# Editing a minibinder against a PepSY domain-containing protein

The target is a PepSY domain-containing protein from Pasteurella atlantica. Its site combines exposed strands with neighbouring helices and loops, and the starting 73-residue binder meets it with two helices, two strands and several loops. Structures and outcomes alike are computed: every effect comes from comparing predicted interfaces, and none is measured.

Target sequence: MEEGDLAGSIKVVEKFSTEKAMLNRIWNLKEVQASNQYVVNKSNGKRKLKLLISKSPSKKENTDYCIKVVEDNGTNYVTHYNFVIYPESGKIMYLDVITGEEIELTDWRKSQDQ

Starting binder: QRFVSERRIRQIRDLVRRENAEYRRRLEAGEIVTERVFDPDANGNIVWVTFPRALTDEQIENNVRLPVEFLRQ

Predicted structure:
């Protein structure tokens, strides 16, 4: 079977190892891990979080990734967090999708620890 | 402990509704909408997932209510 014979099916994109490293950095954020543990426990292991790549760099327009942390509840994806990663610097920002504001990760964490 | 104001909840709901309306319009125009999804349990692979239908009103409310409920824990 040639790879072209799988058109229309799920295609695995494995060649972007730097991309995976950045995705794993988001996955390993303590807030993401805590949220995943909560969802897994509440669902008795039936549901979990995943990452959705909603924006990625392109040659002409984008210089950053936009990553949604989502819960797959069997019918749709529910967004828990939005993050931006700048691949050149490796910087991770929290994205407030209501205001469009990118907030430094440390500042976002402080705002949660009232 | 984190707090989410009623104004913030209303803003999130409005955003989800607007995004869903745009998504429904894309689907009605015949667009096939796919996104790349990273599942750490799938050996760290990135896969394309097709989203073939817009959210129902119940699903929109879940998109707003479930994250708010977690933050209040």
């Amino acid at each position: 079977m040639e790879e072209g014979d799988l058109a229309g099916s799920i295609k695995v994109v494995e060649k972007f190892s730097t991309e995976k490293a950045m995705l794993n950095r988001i996955w390993n954020l303590k807030e993401v891990q805590a949220s995943n543990q909560y969802v897994v426990n509440k669902s008795n292991g039936k549901r979990k979080l995943k990452l959705l790549i909603s924006k990625s760099p392109s040659k002409k327009e984008n210089t950053d990734y936009c990553i949604k942390v989502v819960e797959d509840n069997g019918t749709n994806y529910v967004t828990h967090y939005n993050f931006v990663i700048y691949p050149e610097s490796g910087k991770i920002m929290y994205l407030d999708v209501i205001t469009g504001e990118e907030i430094e990760l440390t500042d976002w964490r402080k705002s949660q620890d009232q | 402990q984190r707090f989410v104001s009623e104004r913030r909840i209303r803003q999130i709901r409005d955003l989800v509704r607007r995004e869903n309306a745009e998504y429904r319009r894309r689907l009605e125009a015949g667009e096939i909408v796919t996104e790349r999804v990273f599942d750490p349990d799938a050996n760290g692979n990135i896969v394309w997932v097709t989203f073939p239908r817009a959210l129902t009103d119940e699903q929109i409310e879940n998109n707003v209510r479930l994250p708010v409920e977690f933050l209040r824990q």

All edits are to the binder. Each design is built on the best so far, the parent, and its edits carry forward only if it improves on that parent.

## 1. R2Q/L66A

Carrying R2Q/L66A, the binder is predicted to bind worse than the parent. Near its N-terminus, R2 rests against target Q112, whereas glutamine only grazes target Q112, D113 and Q114. In helix 2, alanine keeps L66's contact with target V78 but offers less nonpolar surface. Either shortening could be responsible.

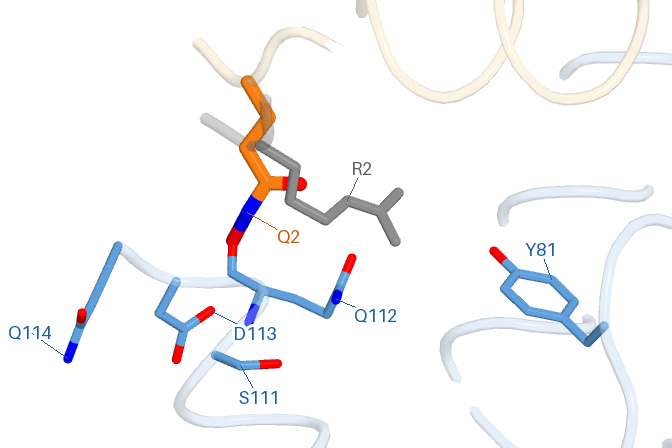
R2Q near target Q112, D113 and Q114, with the old side chain gray, the new one orange and target residues blue. Only one of the repeated predictions is pictured each time, with dashes for its possible hydrogen bonds; the text follows the consensus of the predictions, so the two can differ.

## 2. V37A/F38M

Judged against the parent, V37A/F38M greatly diminishes predicted binding, and no reliable pose emerges. In the parent's first strand, V37 lies against target K50, while F38 contacts target L23 and L51 and pairs its backbone with L51. Losing a strand-favouring valine and an aromatic ring together may undermine that pairing.

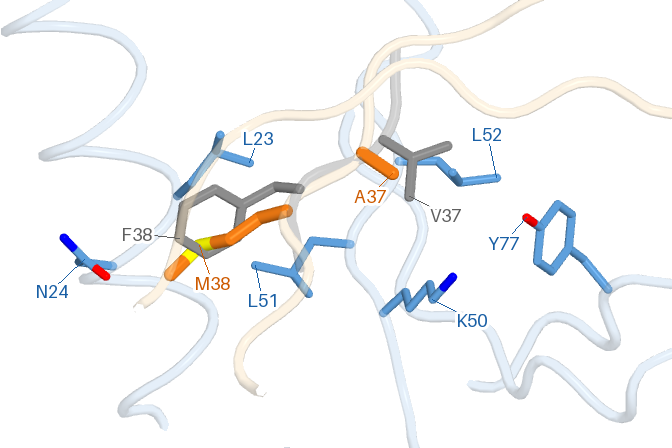
V37A/F38M with target L23, K50, L51 and L52.

## 3. G44V

In this binder, G44V sharply reduces predicted binding and leaves the pose uncertain. The loop glycine only brushes target K20, so lost contacts explain little. Glycine allows backbone angles that valine resists, and the turn may need that freedom.

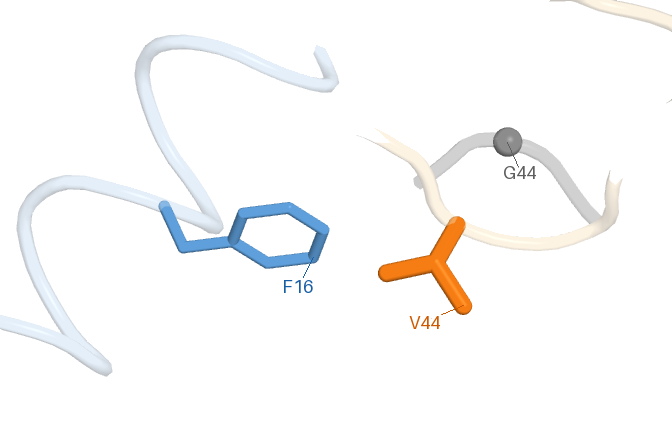
G44V beside target F16.

## 4. N63Y

Should N63Y be adopted, the target is expected to be held far more weakly. Binder N63 sits in helix 2 against target V78. The tyrosine variant has no dependable pose to inspect, but the ring is plausibly too large for this spot.

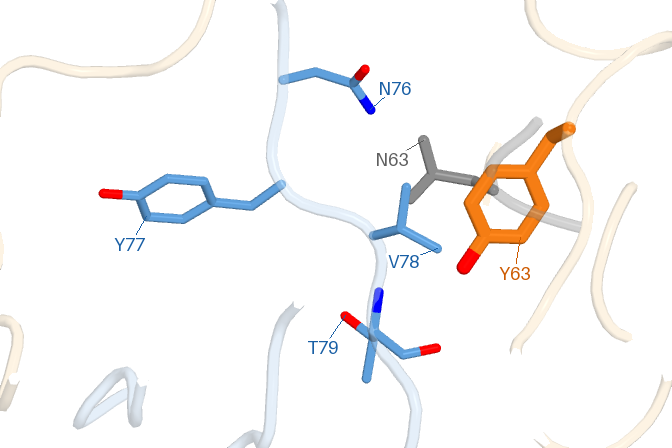
N63Y laid onto the earlier design's pose, beside target N76, Y77, V78 and T79.

## 5. N62D/P67R

N62D/P67R seems to help predicted binding, and this design becomes the parent. In helix 2, N62 hardly reaches target V78, but aspartate forms a salt bridge with target R47. Arginine trades P67's contact with target V78 for hydrogen bonds to the backbone of target T79 and H80, and lies against H80. Removing proline may also steady the helix.

The pose shifts: binder E19 engages target K68 and T79, while binder R8 leaves target D96 and I98. Neither edit can be credited alone.

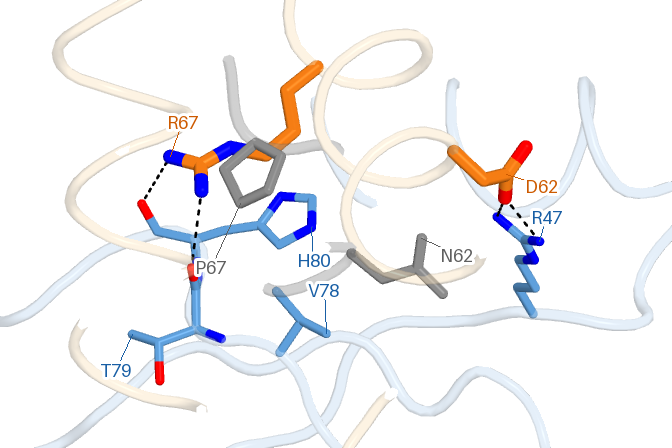
N62D/P67R with target R47, V78, T79 and H80.

## 6. N63L

In silico, N63L should lower affinity for the target. Binder N63 now hydrogen-bonds to target E71 as well as touching V78. Leucine keeps only the V78 contact, and the neighbouring bridge from binder D62 to target R47 disappears. A bulkier, nonpolar side chain may seat the helix less well.

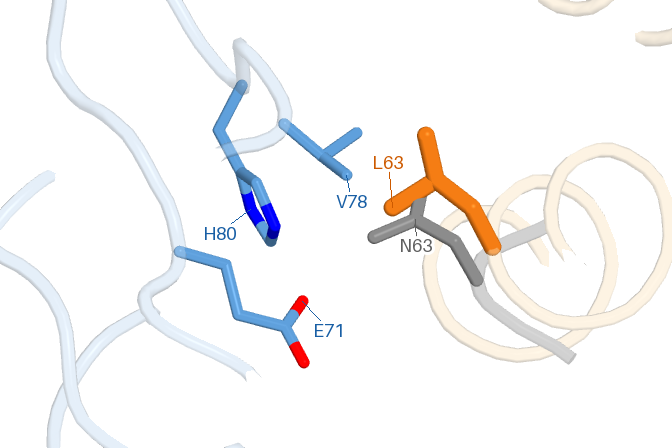
N63L with target E71, V78 and H80.

## 7. R8K/N63V

With R8K/N63V, the binder is predicted to bind much like the parent, which stays. In helix 1, lysine loses R8's hydrogen bond to target Q112. Valine, like leucine, touches target V78 without bonding to E71, while binder Q59 gains a hydrogen bond to target T75. The E71 bond thus looks dispensable, and compactness may matter more at binder position 63.

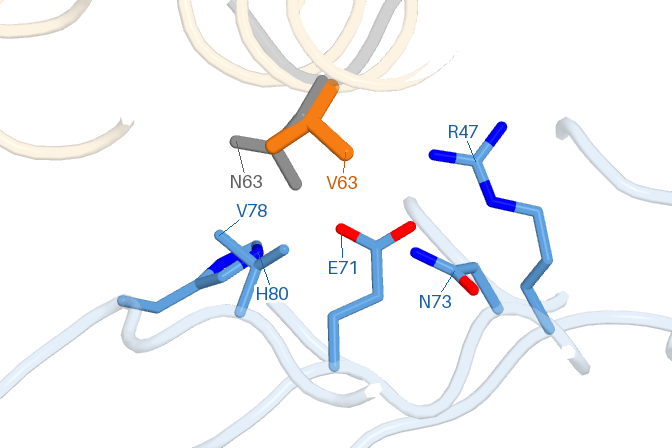
N63V with target R47, E71, N73, V78 and H80.

## 8. R36L/F70L

Compared with the parent, R36L/F70L confers weaker predicted binding. In strand 1, leucine preserves R36's backbone pairing and packing with target I53 but cannot replace its salt bridge to target E19. In helix 2, F70 covers target A34, S35 and Y38, whereas leucine meets target H80 instead, and the pose shifts. The lost charge and the lost ring are both plausible causes.

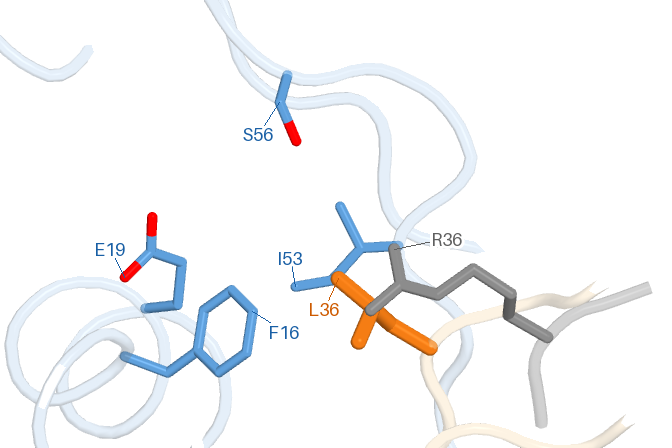
R36L with target F16, E19, I53 and S56.

## 9. R36N/R67Q

In this binder, R36N/R67Q reduces predicted binding. Asparagine gives up both the bridge to target E19 and the backbone pairing with target I53, barely reaching that strand. Glutamine still lies against target H80 but loses R67's hydrogen bonds to the target backbone. Both arginines may be useful for their reach and hydrogen-bond donors, though their effects are not separated.

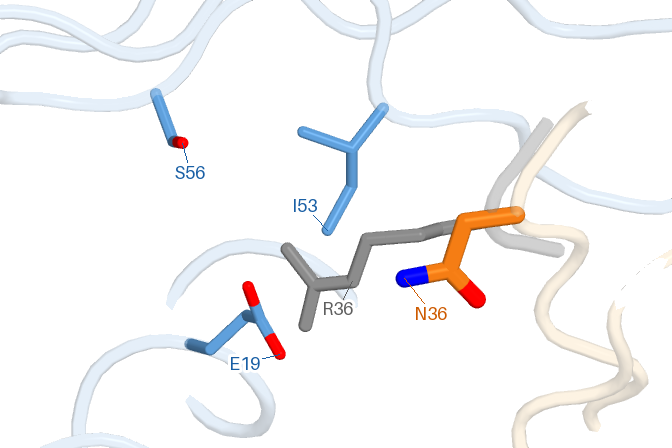
R36N with target E19, I53 and S56.

## 10. N45D/P52F

Should N45D/P52F be adopted, the target is expected to be held more tightly, so both edits carry forward. Neither original loop residue has a lasting target contact. Aspartate now forms a salt bridge with target K20, while phenylalanine still makes no consistent contact. The charge pair is the visible explanation, but replacing proline could also help by changing the loop.

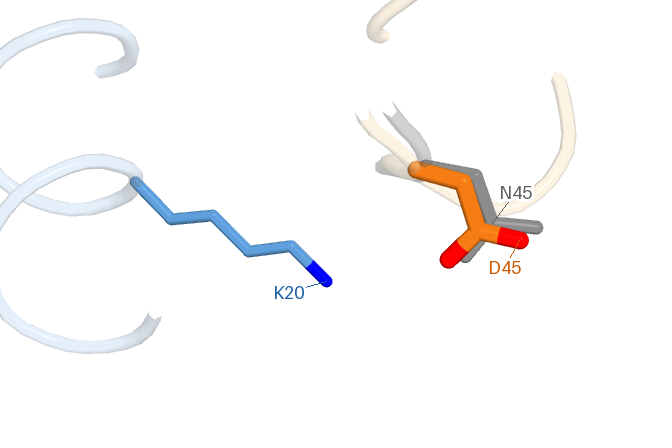
N45D with target K20.

## 11. R2V/E19D

R2V/E19D seems to hurt predicted binding. Valine loses R2's hydrogen bond to the backbone of target Q112. In binder helix 1, aspartate keeps E19's bridge to target K68 and its hydrogen bond to the T79 side chain, but loses the one to T79's backbone. Binder D62 also parts from target R47. Shorter reach at either edited position could account for the decline.

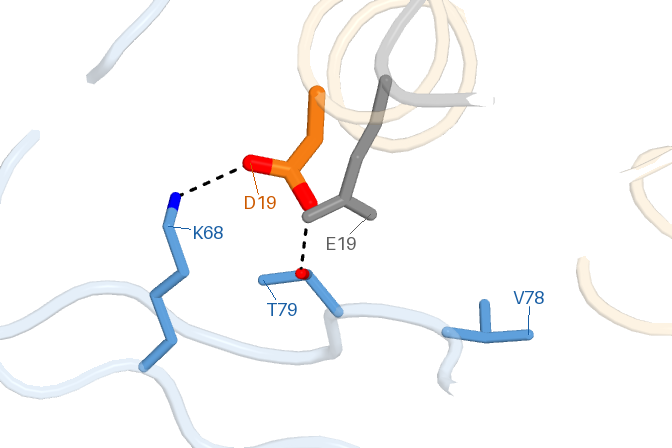
Binder E19D with target K68, V78 and T79.

## 12. E19Y

In silico, E19Y should lower affinity greatly. Tyrosine leans on target T79 but supplies neither the glutamate's hydrogen bonds to it nor the bridge to target K68. Farther away, the bridge from binder D39 to target K50 also goes. In this pose, a bulky neutral ring appears a poor substitute for a carboxylate beside a lysine.

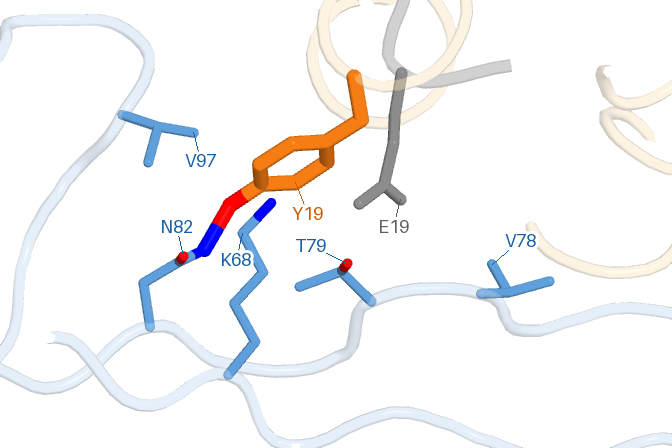
Binder E19Y with target K68, V78, T79, N82 and V97.

## 13. L15F/L55I

Carrying L15F/L55I, the binder should bind about as well as the parent, which is retained. In helix 1, phenylalanine touches target T79 and V97 where leucine touches V97 and I98. In the loop before helix 2, isoleucine exchanges target N76 and V78 for T75. Binder D45 loses its bridge to target K20 without a net penalty, so that bridge may not be essential.

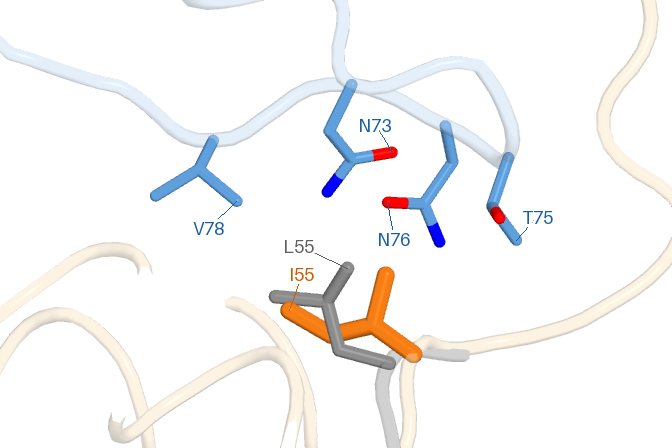
L55I with target N73, T75, N76 and V78.

## 14. F38Y/E69G

Judged against the parent, F38Y/E69G brings no clear change in predicted binding and is not kept. Tyrosine retains F38's contacts with target L23 and L51 and adds a hydrogen bond to target N24. In helix 2, glycine loses E69's bridge to target K42 and its packing against target Y38, though its backbone hydrogen-bonds to that tyrosine. A gain and a loss may cancel, or both may be minor.

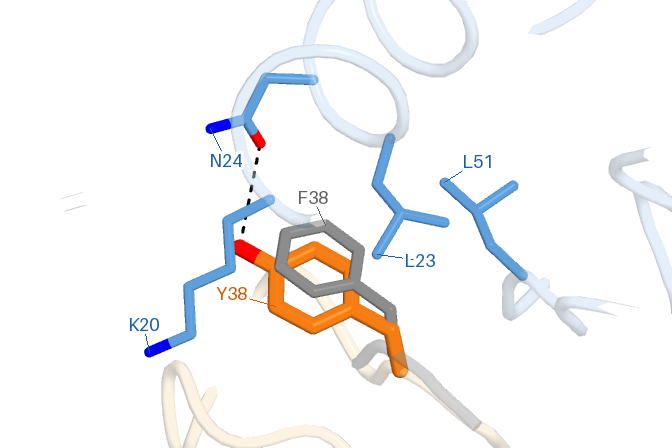
Binder F38Y with target K20, L23, N24 and L51.

## 15. N63D

In this binder, N63D boosts predicted binding and yields a new parent. Aspartate stays against target V78 but hydrogen-bonds to target N76 instead of E71, an acid it would tend to repel. The pose shifts: binder R8 regains target D96 and I98, binder V37 meets target L52, and binder E19 loses its bridge to target K68. This edit stands alone, although its benefit may come through the whole rearrangement.

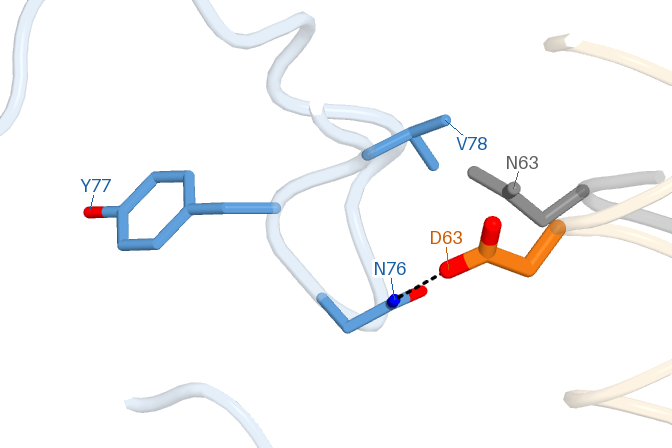
N63D beside target N76, Y77 and V78, with the old binder laid onto the new pose.

## 16. F52M/Q73N

With F52M/Q73N in place, the target is expected to be held about equally tightly, and the parent stands. Binder F52 only skims target E2, and methionine finds no steady partner. At the C-terminus, asparagine rests on target Y38 just as glutamine does. Binder R8 loses target D96 and I98 at no evident cost, suggesting that those contacts are secondary.

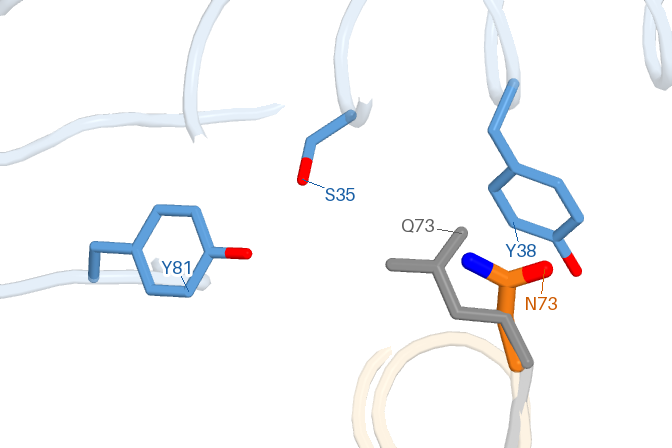
Q73N with target S35, Y38 and Y81.

## 17. L15W/A54G

L15W/A54G seems not to matter for predicted binding and is not carried forward. Tryptophan reaches target V97 and I98, which L15 now only grazes, while glycine removes the loop alanine's faint contact with target M1. Extra nonpolar contact brings no net gain, unless greater loop flexibility masks it.

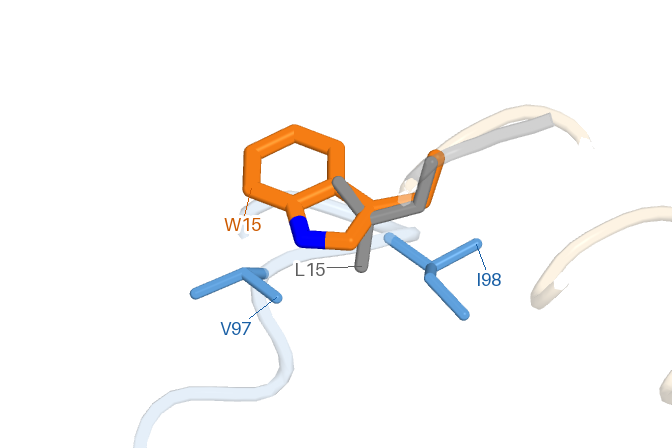
L15W with target V97 and I98.

## What the target wants from a binder

The best is design 15, carrying N45D/P52F/N62D/N63D/P67R. Its modelled interface is confident, and its predicted binding is far better than the starting binder's.

Final binder: QRFVSERRIRQIRDLVRRENAEYRRRLEAGEIVTERVFDPDANGDIVWVTFFRALTDEQIEDDVRLRVEFLRQ

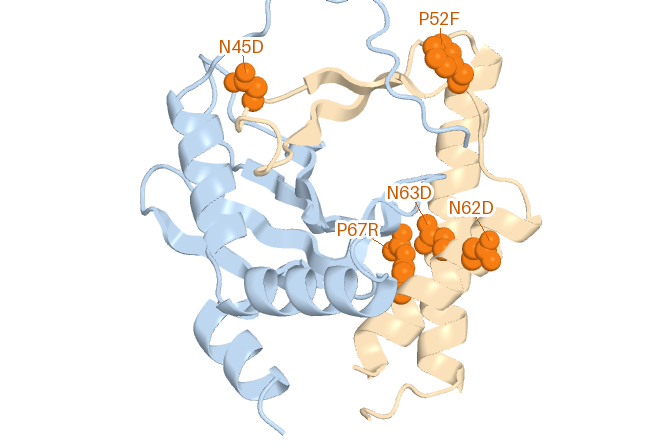
The final complex, with the target pale blue, the binder pale orange and side chains that differ from the start as orange spheres.

The predictions favor a binder strand paired with target L51 and I53, with arginine at binder position 36 facing target E19, valine at 37, and an aromatic ring at 38 against target L23. The following loop appears to need G44 and suits an aspartate at 45 facing target K20.

Along binder helix 2, they favor a compact residue at 63, best of all aspartate, beside target N76 and V78. They also support the D62/R67 combination, L66 against target V78, and F70 against target S35 and Y38. Binder R2 is worth keeping near target Q112. Apart from 44 and 63, these preferences rest on paired edits, while binder positions 15, 52 and 73 look tolerant.

The changes to avoid, by these predictions, are valine at binder position 44, leucine or tyrosine at 63, tyrosine at 19 (tested in an earlier pose), and replacing V37 and F38 together with alanine and methionine.